The target is a bacterial DinB family protein.

Target sequence: MTRPAEVWLRGPIDGIHPLLQPAAHAILQVGEDVLPIVSDLTPDLLWARPAGAAAIGFHLLHLPGSLDRLLTYSRGAALTPEQLNELAAERTAHEDRPELSRLLARFATGIAASLDYIRSVSEASLLIPREVGRKRLPSTTLGLIFHAAEHSSRHAGQIVTLNIVVRPD

Starting nanobody (VHH) sequence: QVQLVESGGGLVQAGGSLRLSCAASGSIKRALEEGWYRQAPGKQRELVAAILLKKMIVYADSVKGRFTLSRDNAKNTVYLQMNSLKPEDTAVYYCNVLDYGSYWGQGTQVTVSS

Computed backbone of the complex, before any changes:
């Protein structure tokens, strides 16, 4: 079996500042780890909740949603009403049970949009103080971009494990 | 490095058809996504259709049954066949490839008149 090198070993992603390459590598790796293993899930597997854990379908929706929201904070913006509606939809995803194709479209779009945003970030902005959420907790542009990548990697790991757990055999 | 060239946009009456092409130059090794987005004036860019991992094709709900995405591997080109066009399909259409990085074409205008 030939497995490709992990993204961080493949050199710089074009157009992204060197200090942001670790975050961009992690976000792209999330796409490469998740998409192949979930692409054929049936609805029952997609929405199964083993031991009460969140379903794979929830993670597939939450991961790009959280990327979008954290990166919004990284540019100093508040969440829009549309983003708040998307957050609310994540909370009811286990009842609404959107189809896999819709979840994967949202997921792939989220990865692409995150990389586009990170490409636009200048070195001068990296240490600008930023505030997180309604509590206005302190961070920086760089800190939020890193956390967006780290958080998405954490959910990708849960998807990988859940995929093994829910499948027969 | 990947460069993308879109073509096939234009003006068409409602109910008509257009076929968009996106020709890629450069080496695409791990296309996580190859597809089309669109952006109407004053709106956010939205996914129209994409092929994931050169295998799974996904569509926005608003275009399912009307649009068909396909790929010609020999020409390294992705096509979007747009049938039964509606005025709300009016937008600039952008080709996107998510490979080692996210790459976009320059955009091609599609205008659907009533």
């Amino acid at each position: 079996m030939t497995r490709p090198a992990e993204v961080w070993l493949r050199g710089p992603i074009d157009g992204i500042h060197p200090l942001l390459q670790p975050a961009a590598h992690a976000i792209l790796q999330v796409g490469e780890d998740v998409l192949p293993i979930v692409s054929d899930l049936t609805p029952d597997l997609l929405w199964a909740r083993p031991a009460g854990a969140a379903a794979i379908g929830f993670h597939l929706l939450h991961l790009p949603g959280s990327l979008d929201r954290l990166l919004t904070y990284s540019r100093g913006a508040a969440l829009t009403p549309e983003q708040l509606n998307e957050l609310a939809a994540e909370r009811t995803a286990h009842e609404d049970r959107p189809e896999l194709s819709r979840l994967l479209a949202r997921f792939a779009t989220g990865i692409a949009a995150s990389l586009d945003y990170i490409r636009s970030v200048s070195e001068a902005s990296l240490l600008i103080p930023r505030e997180v959420g309604r509590k206005r907790l302190p961070s920086t542009t760089l800190g939020l971009i890193f956390h967006a990548a780290e958080h998405s990697s954490r959910h990708a790991g849960q998807i990988v494990t859940l995929n093994i757990v829910v499948r027969p055999d | 490095q990947v460069q993308l060239v879109e073509s096939g946009g234009g003006l068409v009456q409602a109910g008509g058809s257009l076929r968009l092409s996106c020709a890629a130059s450069g080496s695409i090794k791990r296309a996580l996504e190859e597809g089309w987005y669109r952006q109407a004036p004053g709106k956010q860019r939205e996914l129209v259709a994409a092929i994931l991992l050169k295998k799974m094709i996904v569509y926005a709900d608003s275009v399912k049954g009307r649009f068909t995405l396909s790929r010609d591997n020999a020409k390294n080109t992705v096509y979007l066949q747009m049938n039964s066009l509606k005025p709300e399909d009016t937008a600039v259409y952008y080709c996107n490839v998510l490979d080692y990085g996210s790459y976009w074409g320059q955009g091609t205008q599609v205008t659907v008149s009533s």

All structures and outcomes below are computed predictions, plausible but not checked by experiment.

The first trial, Asp99Tyr/Ser102Gly (numbered sequentially, not by an antibody scheme), yields a binder predicted to grip the target less firmly than the starting design. Binder Ser102, in CDR3, hydrogen-bonds to target Asp116 and, through its backbone, to Arg119. Glycine keeps neither bond, and the new Tyr99 finds no lasting partner. The missing bonds are a plausible cause, though the two changes can't be separated. The start remains the running best.

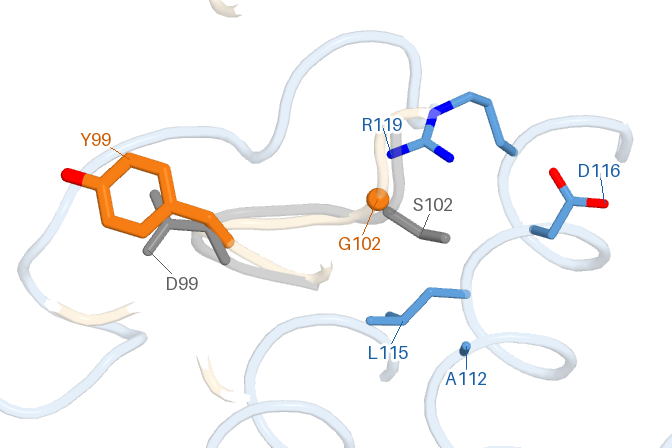
Ser102Gly and Asp99Tyr with target Asp116 and Arg119, showing old side chains in gray, new ones in orange and target residues in blue. In every panel, a dashed line is a polar contact in that particular model; the text counts only contacts that most of the models share.

If the binder undergoes Val58Asp, its complex is expected to form far more readily. In CDR2, valine simply rests against target Ser101 and Ala105. Aspartate keeps those contacts, hydrogen-bonds to Ser101 and forms a salt bridge with target Arg102, which also bonds to the backbone of binder Tyr59. Pairing a carboxylate with this polar, positive stretch of helix probably explains the gain. Asp58 is carried forward.

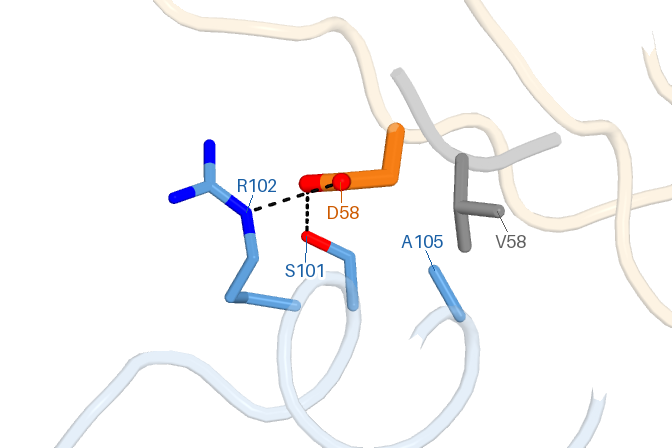
Val58Asp with target Ser101, Arg102 and Ala105.

With Leu52Ile/Asn96Ile, predicted affinity falls sharply. Either side chain at CDR2 position 52 sits against target Leu104 and Ala105, while CDR3 position 96 loses only a glancing touch on target Ala112. Farther away, binder Tyr100 lets go of target Val7. The local contacts don't explain so large a drop, and the pair is discarded.

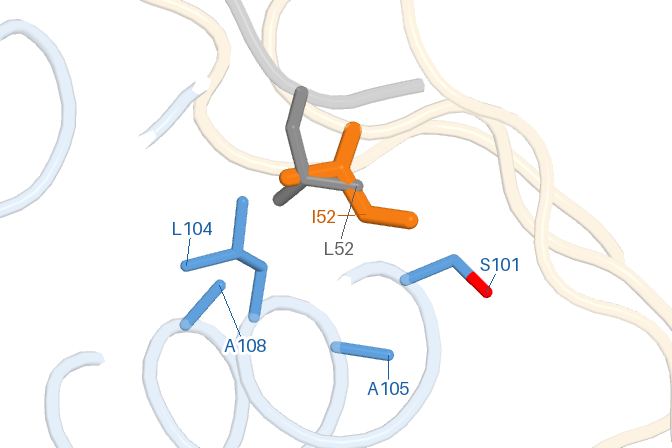
Leu52Ile with target Leu104 and Ala105.

Provided Leu53Ile/Tyr100His is present, the binder's modelled hold tightens. In CDR2, Ile53 keeps target Leu35 but leaves Pro36. In CDR3, the smaller His100 retains target Arg10, Ile13 and the bond to Gly11's backbone, giving up Val7, His25 and Leu28. Meanwhile binder Leu98 reaches target Leu28, and binder Tyr103 bonds to target Asp14, so the benefit may come from CDR3 settling differently. Both changes join the running best.

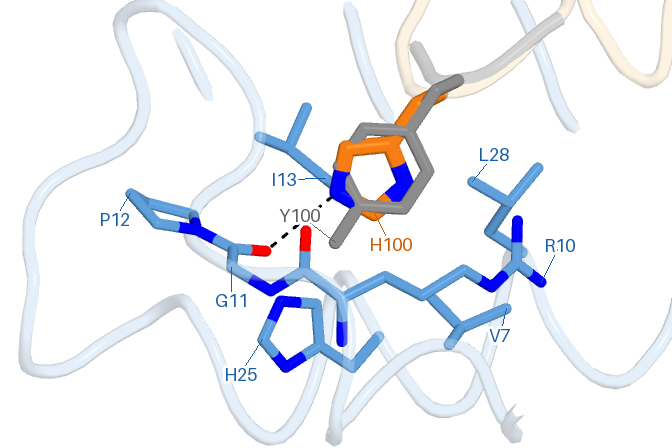
Tyr100His with target Val7, Arg10, Gly11 and Ile13.

Leu98Trp is predicted to be strongly unfavorable. In CDR3, leucine fits a hydrophobic patch formed by target Leu28, Ala108, Ile111 and Ala112. With tryptophan, the binder can't be placed reliably on the target, possibly because the indole is too bulky for that space. Leu98 stays.

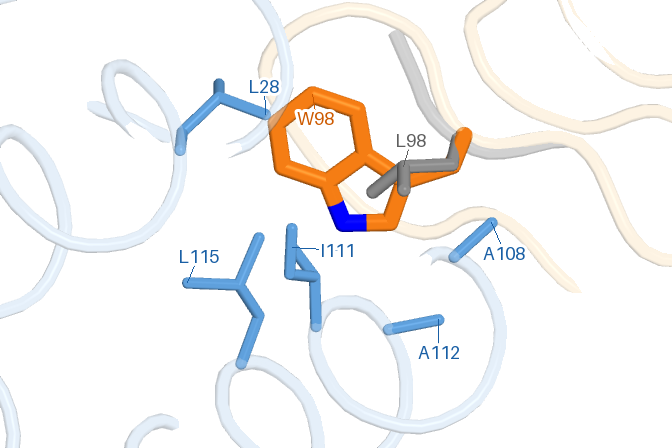
Leu98Trp, laid onto the earlier design's pose, with target Leu28, Ala108, Ile111 and Ala112.

Arg30Tyr/Leu32Phe gives a binder expected to grip much less firmly than the running best. In CDR1, Arg30 touches target Pro4 and forms a salt bridge with target Glu32, while binder Leu32 lies against target Gly31, Glu32 and Leu35. The variant has no trustworthy binding geometry, so lost charge and crowding are only guesses. Neither change is kept.

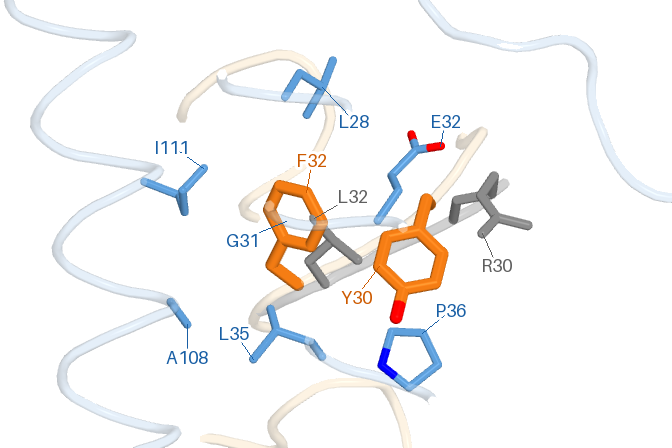
Leu32Phe and Arg30Tyr with target Gly31, Glu32 and Leu35.

If the binder takes on Asn96Phe/Gly101Leu, the complex is predicted to form far less readily. Both original CDR3 residues only graze the target, Asn96 at Ala112 and Gly101 at Ile13, Leu28 and Leu115. Enlarging them leaves the binder's placement uncertain. The loop may lack room or need glycine's backbone freedom, and the running best stands.

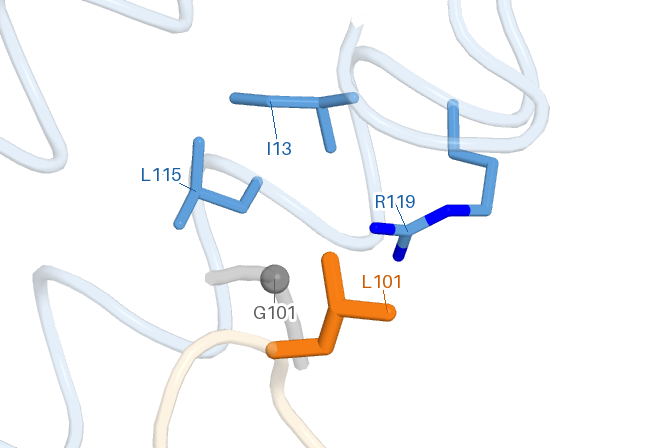
Gly101Leu with target Ile13, Leu115 and Arg119.

With Leu32Tyr alone, computed affinity falls steeply. Leucine's fit against target Gly31, Glu32 and Leu35 gives way to a complex too uncertain to interpret. Together with the earlier phenylalanine variant, this suggests that an aromatic ring fits poorly against this helix. The binder keeps Leu32.

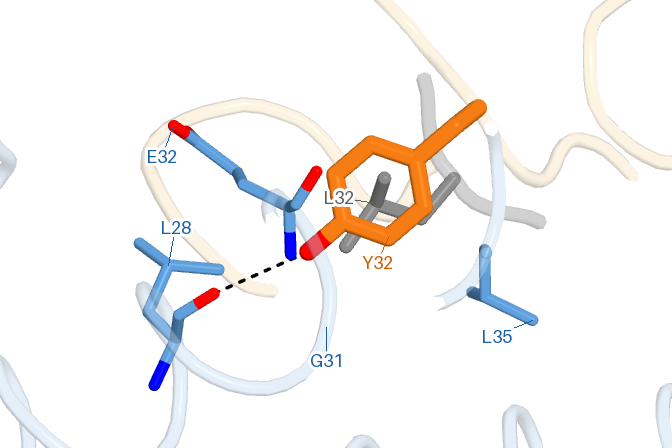
Leu32Tyr with target Leu28, Gly31, Glu32 and Leu35.

When Glu33Ala/His100Val is present, the predicted hold stays about the same. In CDR1, alanine only brushes target Ala108, where glutamate made fuller contact. Valine loses histidine's contact with target Arg10 and its bond to Gly11, and just skims Ile13 and Leu28. Either those interactions matter little or the changes offset each other. The running best is unchanged.

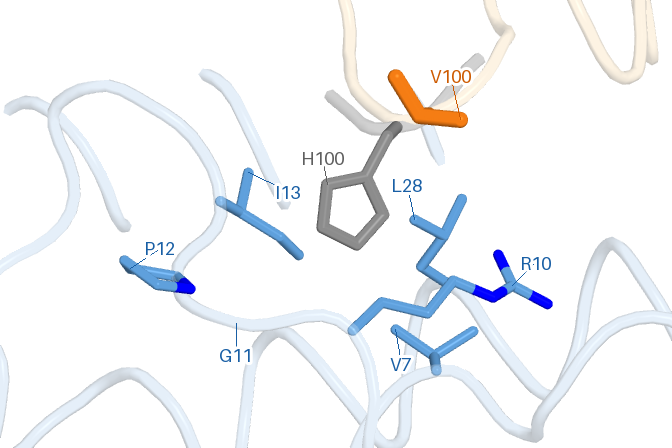
His100Val with target Arg10, Gly11, Ile13 and Leu28.

Ile53Met/Asn96Ser comes out unfavorable in the prediction. Methionine keeps target Leu35 and adds Pro36, while serine loses asparagine's faint contact with target Ala112. Binder Glu33 even gains a hydrogen bond to target Thr109, so the contacts don't account for the decline. Both changes are dropped.

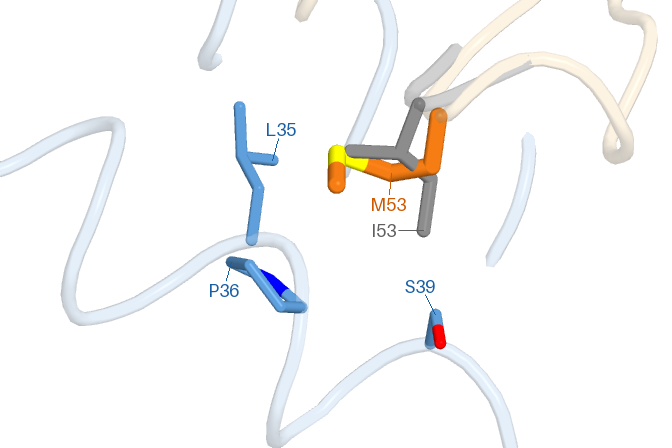
Ile53Met with target Leu35, Pro36 and Ser39.

Glu33Met/Leu52Ile yields a binder predicted to grip more firmly than the running best. Met33 covers target Thr109 as well as Ala108, and Ile52 adds target Leu35 to Leu104 and Ala105, although binder Tyr37 loses its bond to Thr109. An uncharged, flexible side chain plausibly suits this largely nonpolar helix face better than a carboxylate. The pair is carried forward.

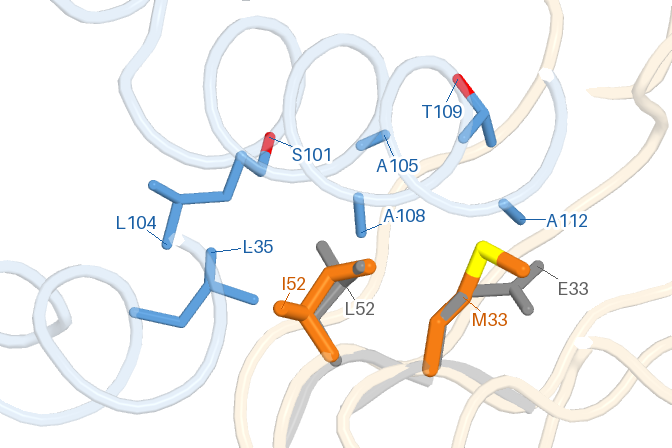
Leu52Ile and Glu33Met with target Leu35, Leu104, Ala108 and Thr109.

If the binder undergoes Tyr59Trp/Leu98Asp, its complex is expected to form much less readily. CDR2 position 59 keeps its backbone bond to target Arg102. Asp98, however, loses target Leu28 and Ile111 and retains only Ala112. Putting a charge into that hydrophobic patch is the likelier cause, though tryptophan may contribute. Neither is adopted.

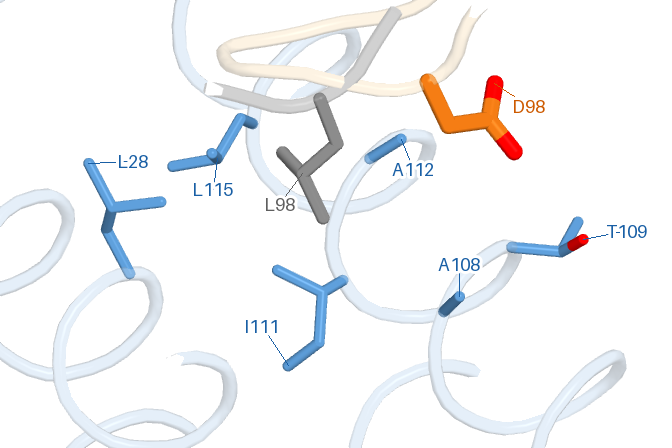
Leu98Asp with target Leu28, Ile111 and Ala112.

With Asp58Ile/Ser102Val, modelled affinity falls. Ile58 still touches target Ser101 and Ala105 but loses the hydrogen bond to Ser101 and the salt bridge with Arg102. Binder Val102 keeps the backbone bond to target Arg119 and gains contact with Leu115, but has no hydroxyl for Asp116. Extra nonpolar contact apparently can't replace these polar pairings, and the running best stays.

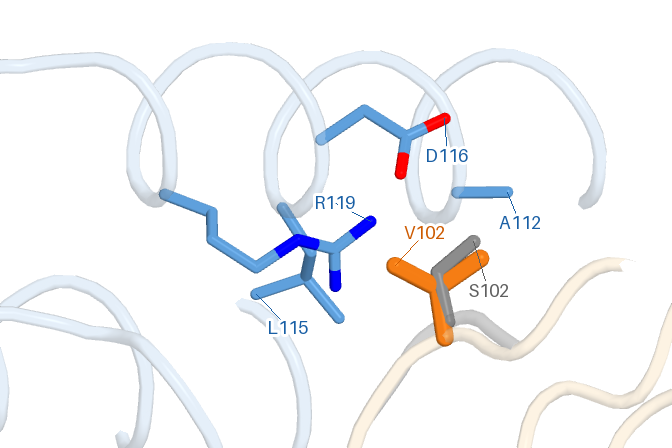
Ser102Val with target Ala112, Leu115, Asp116 and Arg119.

With Arg30Lys/Tyr103Asp in place, the binder's expected hold is about level. Lys30 loses the salt bridge with target Glu32 and hardly reaches Pro4, while Asp103, in CDR3, loses tyrosine's bond to target Asp14. Neither interaction seems decisive, perhaps partly because binder Arg30 also sits near the like charge of target Arg10. The changes aren't kept.

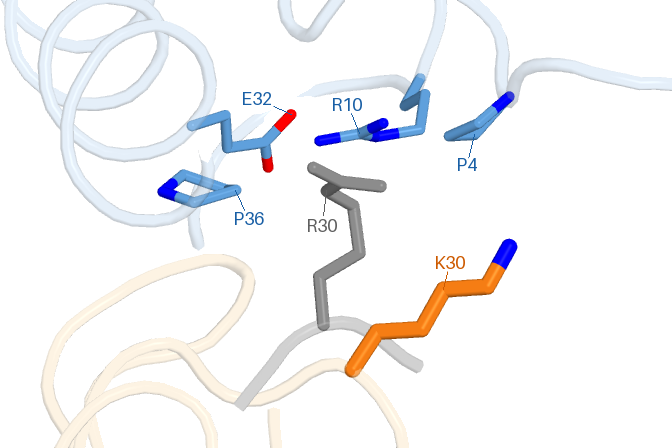
Arg30Lys with target Pro4, Arg10 and Glu32.

Tyr103Ile has essentially no predicted effect. Isoleucine gives up the hydrogen bond to target Asp14 and makes no stable contact in its place, which again suggests that this bond is dispensable. The running best retains Tyr103.

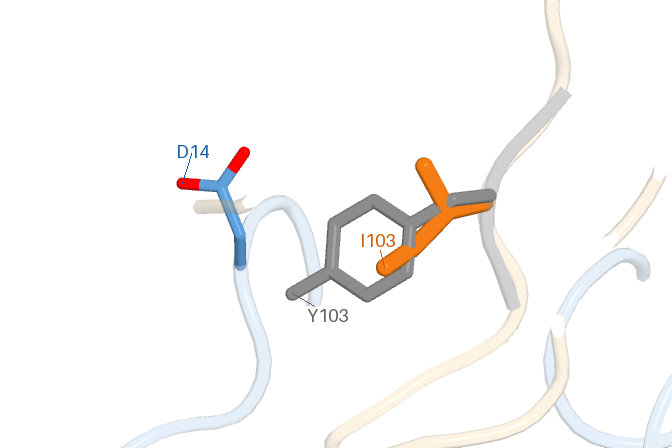
Tyr103Ile with target Asp14.

The reversion Ile52Leu yields a binder predicted to grip about as firmly as the running best. Leucine keeps target Leu104 and Ala105 and loses Leu35. Since the two isomers perform alike here, Met33 probably supplied most of the gain from Glu33Met/Leu52Ile. Ile52 stays.

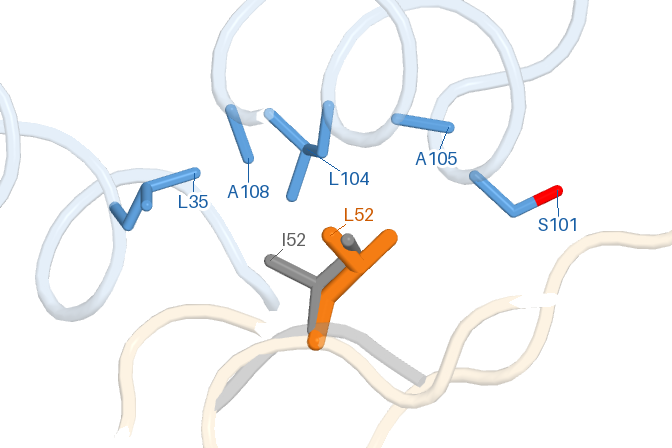
Ile52Leu with target Leu35, Leu104 and Ala105.

The overall best design carries Glu33Met/Leu52Ile/Leu53Ile/Val58Asp/Tyr100His. It is predicted to bind far better than the start, with a confidently modelled interface.

Final sequence: QVQLVESGGGLVQAGGSLRLSCAASGSIKRALMEGWYRQAPGKQRELVAAIIIKKMIDYADSVKGRFTLSRDNAKNTVYLQMNSLKPEDTAVYYCNVLDHGSYWGQGTQVTVSS

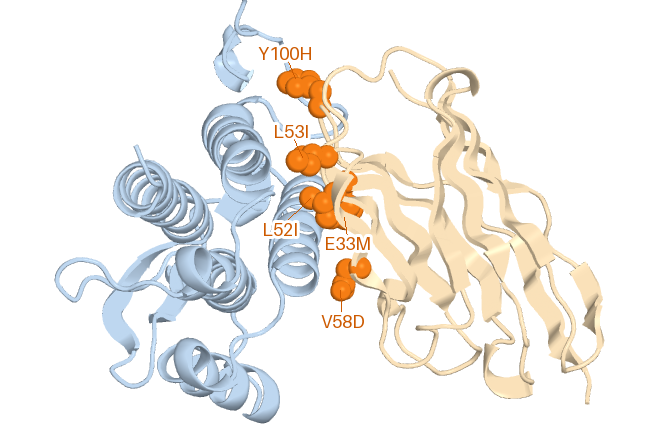
The whole final complex, with the target in pale blue, the binder in pale orange and side chains that differ from the start as orange spheres.

For this target, the predictions favor medium-sized, nonaromatic hydrophobic side chains against the helices. That means binder Leu32 on target Gly31 and Leu35, Met33 on target Ala108 and Thr109, leucine or isoleucine at position 52 on target Leu104 and Ala105, Ile53 on target Leu35, and Leu98 on target Leu28, Ile111 and Ala112.

Around that core, they favor matched polar partners. The clearest is binder Asp58 facing target Ser101 and Arg102. Binder Ser102 facing target Asp116 also looks worth keeping, though it was only changed in pairs. Binder positions 100 and 103, which meet a target loop, appear more tolerant.

The predictions argue against aromatic rings at binder position 32, tryptophan or a negative charge at 98, and nonpolar replacements at 58 and 102. Be cautious with binder Asn96 and Gly101 too: they make little contact, yet every variant altering either fares worse, always alongside a second change.